How does a small protein hold on to a site that mixes oily side chains, charged groups and exposed backbone? Covering nonpolar surface is usually favorable, but each polar group taken out of water needs a new partner. That is the problem posed by this nuclear transport factor 2 family protein from Negativicutes.

The target sequence is: MLSLEERIQKLEDIRACEQLQYQYEYFLDHGYQGEGIASLFTEDGLWEIKGCGGTAQGHEAIKAHAVRLGKAIPWGQHNMMAPMVEISEDGQTATGSFCLVCLLTMTDDQGEDDAYVLVGKYKNKYTKVDGKWYFQELTGMIEKTAPWEKGWVKETLTRESW

The starting design, a 68-residue helical minibinder, is: GMTPEELRKRPKYEFFKEFILKEYGATEEELDNVMRQFLRHNPNVPPEKAETDFLKFFDKVHILANSI

Backbone model:
Amino acid sequence: MLSLEERIQKLEDIRACEQLQYQYEYFLDHGYQGEGIASLFTEDGLWEIKGCGGTAQGHEAIKAHAVRLGKAIPWGQHNMMAPMVEISEDGQTATGSFCLVCLLTMTDDQGEDDAYVLVGKYKNKYTKVDGKWYFQELTGMIEKTAPWEKGWVKETLTRESW
Amino acid sequence: GMTPEELRKRPKYEFFKEFILKEYGATEEELDNVMRQFLRHNPNVPPEKAETDFLKFFDKVHILANSI
Repeated sequence: MLSLEERIQKLEDIRACEQLQYQYEYFLDHGYQGEGIASLFTEDGLWEIKGCGGTAQGHEAIKAHAVRLGKAIPWGQHNMMAPMVEISEDGQTATGSFCLVCLLTMTDDQGEDDAYVLVGKYKNKYTKVDGKWYFQELTGMIEKTAPWEKGWVKETLTRESW
Repeated sequence: GMTPEELRKRPKYEFFKEFILKEYGATEEELDNVMRQFLRHNPNVPPEKAETDFLKFFDKVHILANSI
């Protein structure tokens, strides 16, 4: 049976890992701030979205990737939900999952804006470094993508085998 | 409409394929999956536009996927 101090530490560790996801959400929704996004990862952290390319490892790659995304996406709201975080036995690593519903505006190469809905999941790995938690791996998996006006039944843009 | 095999035979297809694999870091499986989605969404694409429109479609879904 864990001591009171150990129970409190475990709860704090779980909360810190969850907060990383909400900070990530904030940086995406406020201009894809590359410095902010990168600061959430370990020095060799991996930012990976499955399905159609897109992997960034390390802070410089993460920052560069975020800049490119921000140019195409003038507005978004990433809603991160249903956190499930598990702290390892030694308390130094963790895994977690989140569900995502995202609404965004994307500007095409003709300068036209359109609205999109994205539904997906994250499966993440976390590492505690000097008492502070970071993403070691953030892995996103899109399940549905569609124009908001059409929906994912009639006009799925990317119905992928992941 | 155009089939995946017909698109693969277009004059610029191999150039765009190599570009997509290298520049977006995509696998061949990912490229094929997106190609099938492109053709389903664009059943009437003229053959002379197909390669360019596919590249534009791939860029769009790449940005959307990586937006999360």

All structures here are computed, so every effect on binding is a prediction, not a measurement. Each round makes one or two replacements in the baseline, the best binder so far.

Round 1. What do H41M and I63W do together? Binder H41, in helix 3, touches target E155 and hydrogen-bonds to the T156 backbone. I63, in helix 4, rests against target I73 and M106.

Prediction: Little changes, and the baseline stays. M41 keeps only the E155 contact, while W63 lies against target H65, R68 and L69. The contacts gained may roughly offset those lost.

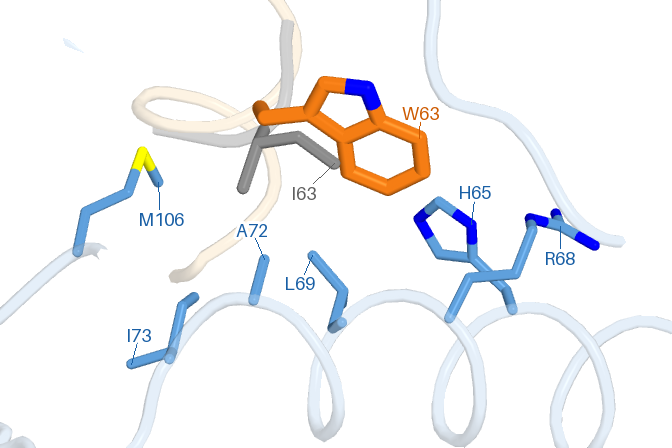
I63W near target H65, R68, L69, I73 and M106, with the old side chain gray, the new one orange and target residues blue. The close-ups each come from a single predicted structure, whose polar contacts are dashed; a bond that most other predictions lack is treated as absent in the text.

Round 2. How does S67E fare? This helix 4 serine uses its backbone to hydrogen-bond with target Y32 and H78.

Prediction: It comes out level and is not kept. Glutamate reaches target G70, I73 and L104, but three hydrogen bonds to target G53 and G54 disappear elsewhere, perhaps cancelling the benefit.

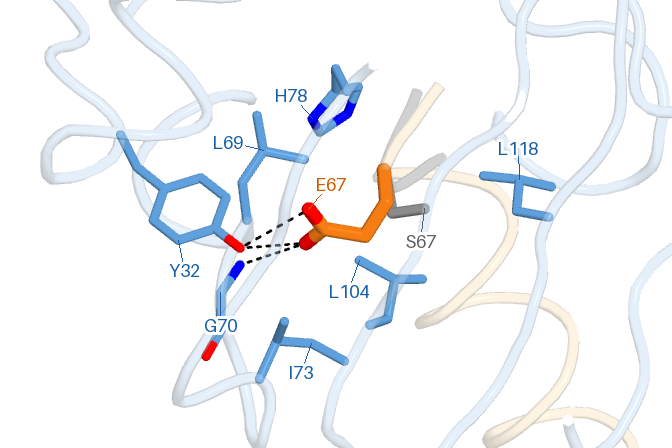
S67E beside target Y32, G70, I73, H78 and L104.

Round 3. What about N33R in helix 3 with F57L in helix 4? The original residues only graze target S161 and L157, respectively.

Prediction: The pair is expected to reduce affinity. No reliable bound arrangement emerges, and such faint original contacts do not explain why.

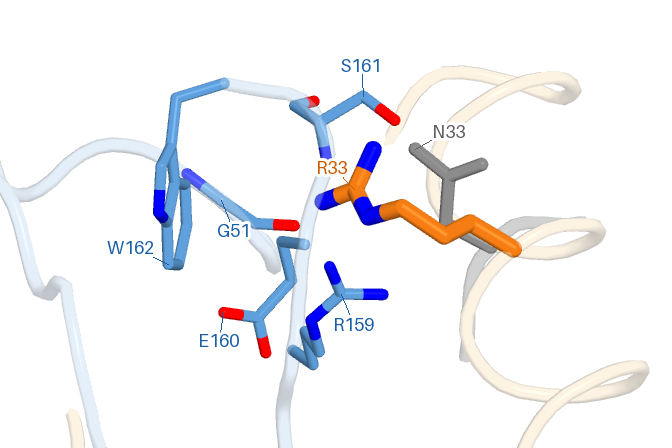
N33R, overlaid on the baseline's pose, near target R159, S161 and W162.

Round 4. What follows from Y24D and V61F? Binder Y24, in helix 2, shares a backbone hydrogen bond with target G54. V61, in helix 4, brushes target C52 and L157.

Prediction: The variant comes out behind, with its placement uncertain. Removing one ring or accommodating another could be responsible, but the two effects cannot be separated.

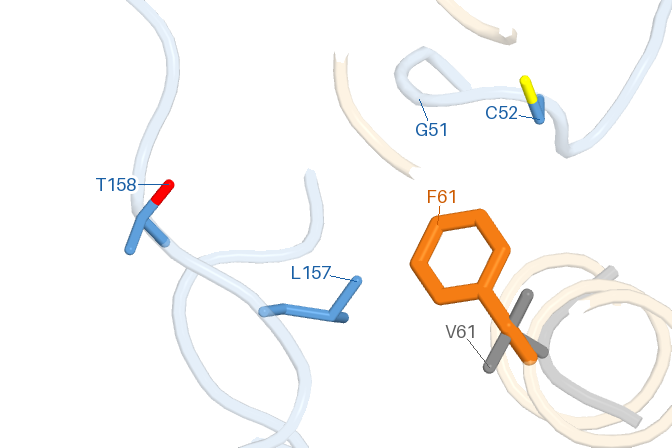
V61F near target C52 and L157.

Round 5. Does A26E make a difference? This loop alanine makes only glancing contact with target C52 and G53.

Prediction: Expected affinity holds steady, so alanine stays. Glutamate forms a salt bridge with target R159, possibly offset by lost hydrogen bonds to the target backbone at G51 and G54.

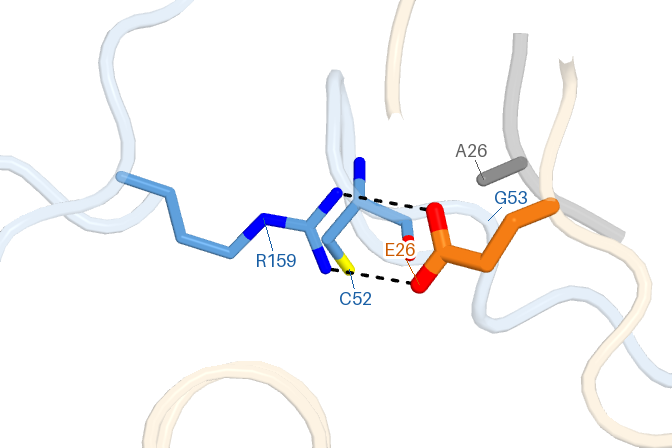
A26E with target C52, G53 and R159.

Round 6. What happens with H62F? The helix 4 histidine lies against target G53 and hydrogen-bonds to R68 and the C52 backbone.

Prediction: This is a predicted gain, and F62 enters the baseline. Its ring contacts target C52, G53, G54, H65 and R68, while binder E23 gains a salt bridge to R68. Glycines leave backbone accessible to a flat ring, and that broader packing probably outweighs histidine's hydrogen bonds.

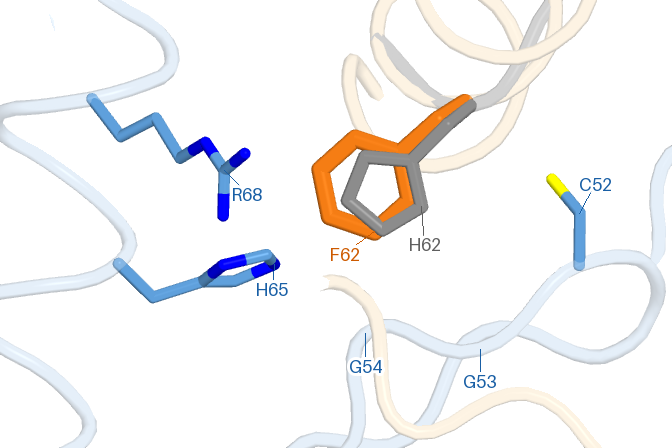
H62F among target C52, G53, G54, H65 and R68.

Round 7. Where does A65I lead? Binder A65, in helix 4, scarcely reaches target I49, C52 and I142.

Prediction: The replacement is expected to enhance affinity and is carried forward. Isoleucine settles against target C52, I142 and T158, likely filling largely nonpolar space that a methyl group leaves open.

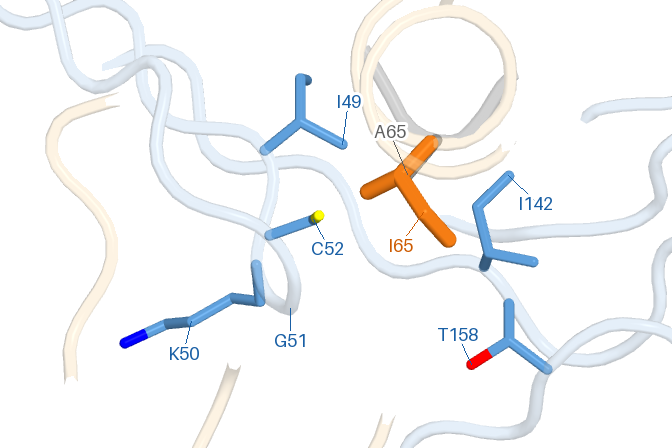
A65I near target I49, C52, I142 and T158.

Round 8. What does H41L do? In this baseline, the histidine touches target L157 and hydrogen-bonds to the backbone of E155 and T156.

Prediction: It is essentially a tie, and H41 remains. Leucine only skims those residues, but binder R40 picks up a bond to the T156 backbone, which may compensate.

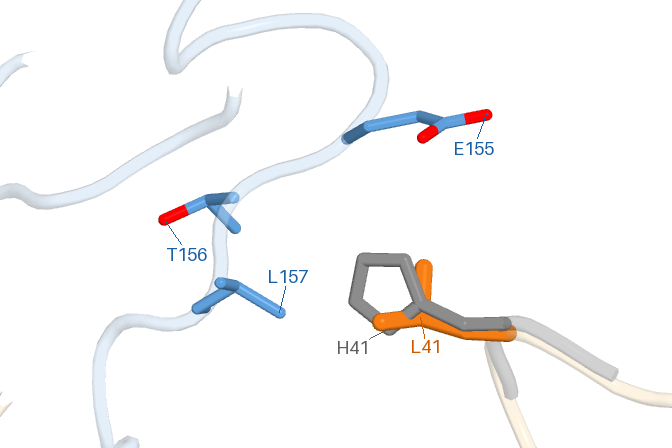
H41L beside target E155, T156 and L157.

Round 9. How does the design respond to F58M? This helix 4 phenylalanine leans on target C52.

Prediction: A large predicted loss follows, with no dependable bound structure. One contact hardly explains so much. The rigid ring may also brace the binder's own helices in a way flexible methionine cannot.

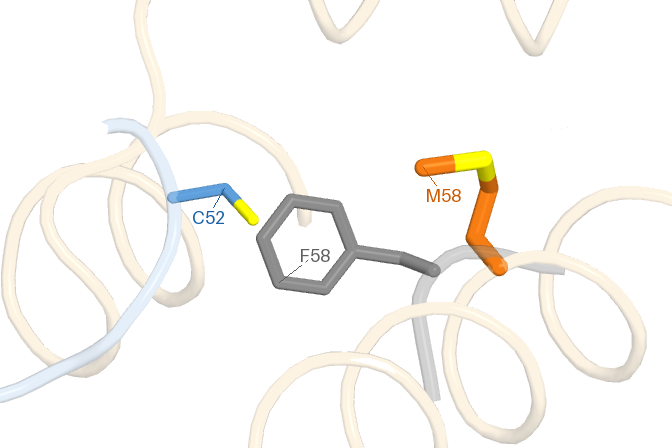
F58M next to target C52.

Round 10. What comes of I63L with I68T? Binder I63 touches target L69, A72, I73 and M106. The terminal I68 nestles among target residues including I49, L100, L118 and I142, its backbone hydrogen-bonded to target Y24 and Y122.

Prediction: The pair comes out far behind and cannot be placed with confidence. Small, polar threonine plausibly suits that greasy pocket poorly, though altered branching at position 63 could also contribute.

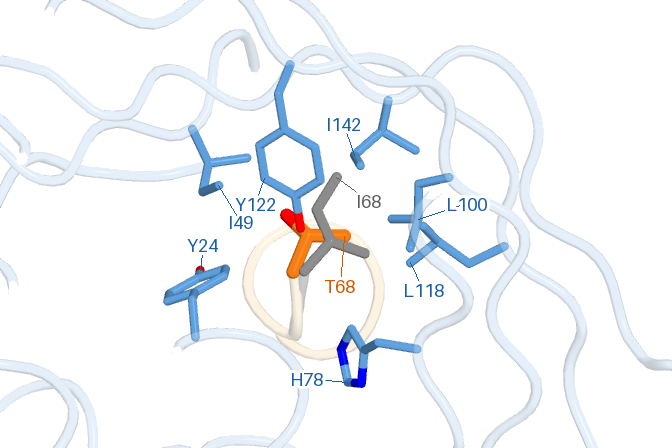
I68T among target Y24, I49, L100, L118, Y122 and I142.

Round 11. What is the effect of F58L plus S67K? The binder's ring contacts target C52, and the serine's backbone bonds to target Y32 and H78.

Prediction: They are expected to reduce affinity sharply, and the complex is poorly defined. Round 9 makes the missing ring a suspect, without clearing lysine.

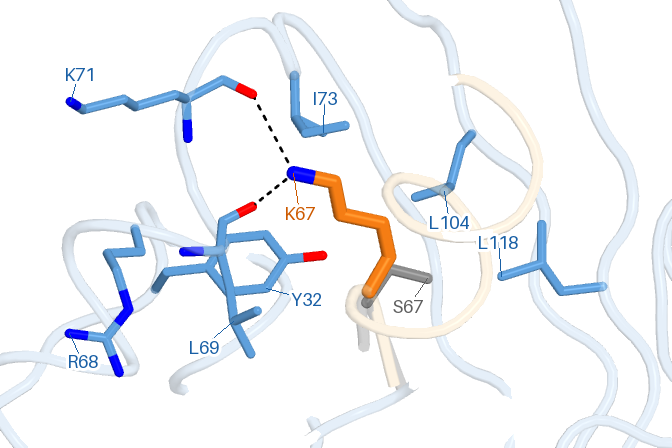
S67K near target Y32, L69, I73 and L104.

Round 12. How does L64H compare? This helix 4 leucine sits against target M106 and Y116.

Prediction: It falls far behind in the prediction, with no trustworthy placement. Histidine is flatter and more polar, probably a poor match for this hydrophobic patch.

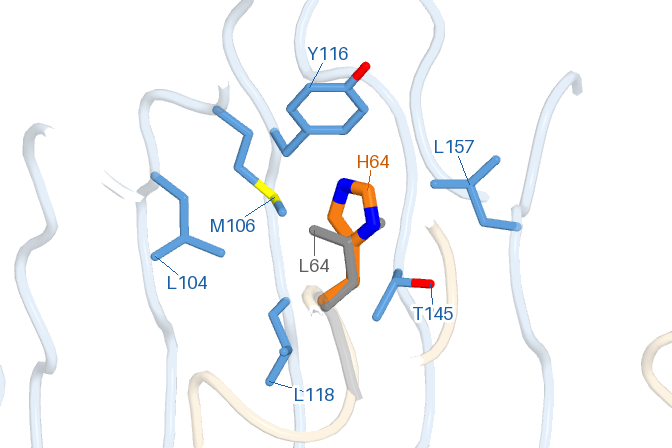
L64H near target L104, M106, Y116 and L118.

Round 13. What if H41L is combined with V61M? Binder H41 contacts target E155 through L157, while V61 lightly brushes target C52 and T158.

Prediction: The combination comes out ahead, and both join the baseline. L41 and M61 each touch target L157, apparently giving it nonpolar cover from two helices. Since H41L alone is neutral, the gain likely depends on methionine, by itself or together with leucine.

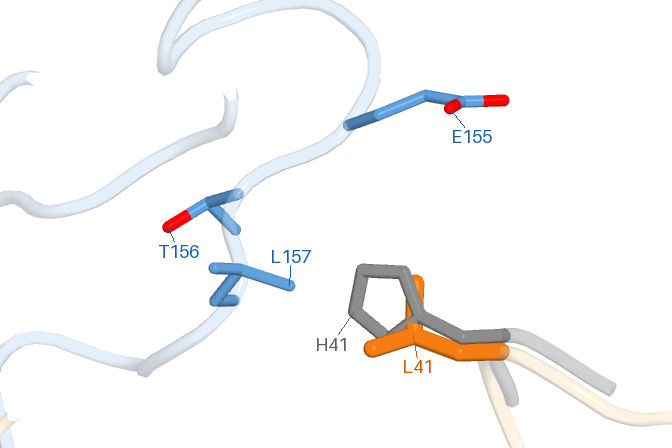
H41L with target E155, T156 and L157.

Round 14. How do R40F and I65L play out? Binder R40, in helix 3, bonds to the target's T156 backbone and lies against R159 despite their like charges. Binder I65 touches target C52 and I142.

Prediction: The result is a predicted loss. F40 gives up the hydrogen bond and hardly meets the target, while L65 keeps both contacts and adds target G51. That points toward position 40, although neither replacement is tested alone.

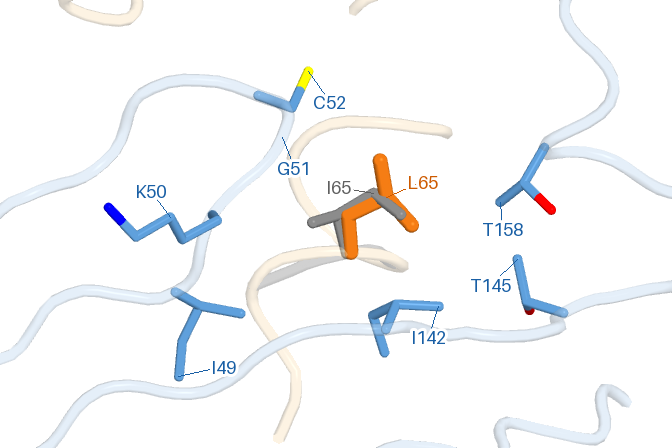
I65L near target G51, C52 and I142.

Round 15. What does E30M change? This helix 3 glutamate rests on target G51 and C52 and hydrogen-bonds to the backbone of G51 and G53.

Prediction: It is expected to reduce affinity greatly. Methionine retains only the C52 contact, and binder E23 loses its salt bridge. The target's glycine-rich loop seems to need a hydrogen-bond acceptor here, a role methionine fills poorly.

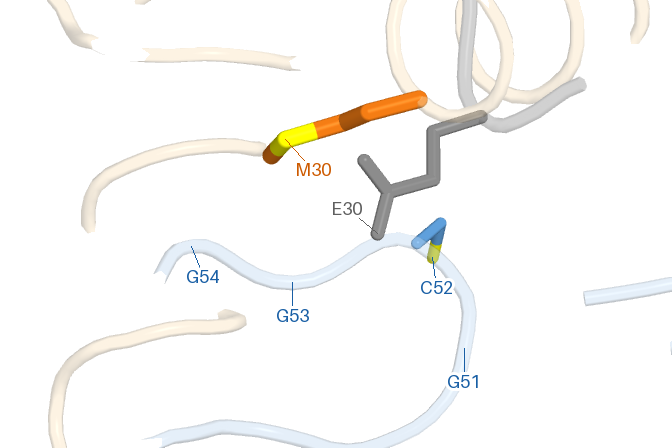
E30M beside target G51, C52, G53 and G54.

Round 16. Where does F62N land? Binder F62 now covers target C52, G54, H65 and R68.

Prediction: It comes out behind. Asparagine hydrogen-bonds to target R68 and the C52 backbone, much as histidine does, but the ring's packing and binder E23's salt bridge vanish. Surface coverage appears to count for more here than those bonds.

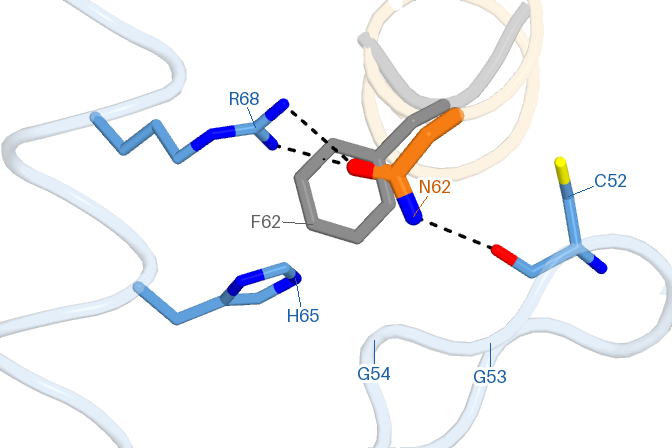
F62N among target C52, G54, H65 and R68.

Round 17. And F62W, replacing the same ring against the same four target residues?

Prediction: Tryptophan brings a predicted loss. It reaches target L69 and bonds to the C52 backbone, but binder E23, Y24 and E30 each lose a polar interaction. The larger ring may nudge its neighbors out of position.

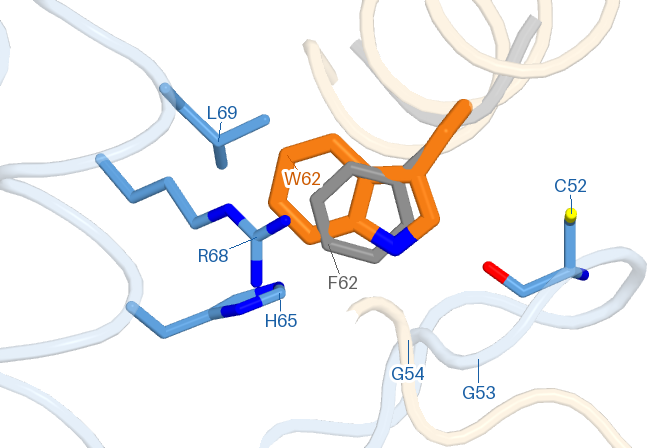
F62W among target C52, H65, R68 and L69.

Round 18. What results from F62L with L64S? Binder F62 spans the target's glycine-rich loop, H65 and R68, while L64 meets target M106 and Y116.

Prediction: The predicted loss is large, leaving no credible bound arrangement. Both replacements remove nonpolar surface at positions already seen to be sensitive, so either could be responsible.

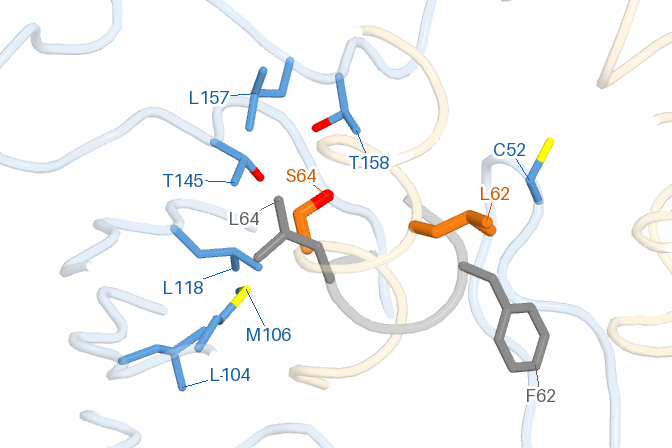
L64S and F62L with target C52, M106, L118 and L157.

Round 19. Does D59E matter? This helix 4 aspartate has no consistent contact with the target.

Prediction: Modelled binding is about the same, and the baseline stands. Glutamate also finds no lasting partner, as might be expected when the same charge stays away from the interface.

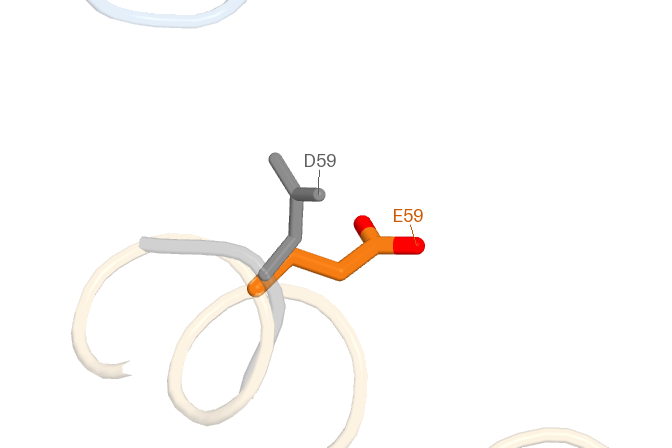
D59E, with no target residue close enough to be drawn.

The best design is therefore the one from round 13, carrying H41L, V61M, H62F and A65I. It comes out far ahead of the start in the prediction, and its interface is modelled with confidence.

Its sequence is: GMTPEELRKRPKYEFFKEFILKEYGATEEELDNVMRQFLRLNPNVPPEKAETDFLKFFDKMFILINSI

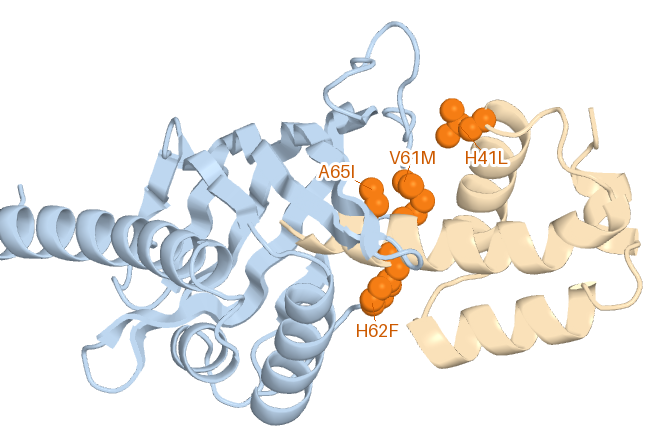
The whole final complex, with the target pale blue, the binder pale orange and side chains that differ from the start as orange spheres.

What does this target want from a binder? The predictions favor a largely hydrophobic face on helix 4, with carefully sized side chains. Phenylalanine at binder position 62 beats histidine, asparagine and tryptophan against the target's glycine-rich loop and neighboring helix. Phenylalanine is also preferred at 58, leucine at 64 against target M106 and Y116, and isoleucine at 65 against target C52 and I142. Binder L41 and M61 are favored as a pair around target L157. Isoleucines at 63 and 68 are worth retaining, though the evidence against replacing them comes from a joint change.

The predictions also favor specific polar partners, above all binder E30 for the backbone of target G51 and G53. In the final model, binder E23 pairs with target R68, and binder R40, N66 and the last two backbone units add hydrogen bonds. They argue against removing the acceptor at 30, losing the ring at 58, or putting polar side chains at 62 and 64. An added contact, like those from glutamate at 26 or 67, brings no clear predicted gain when existing hydrogen bonds are lost along the way.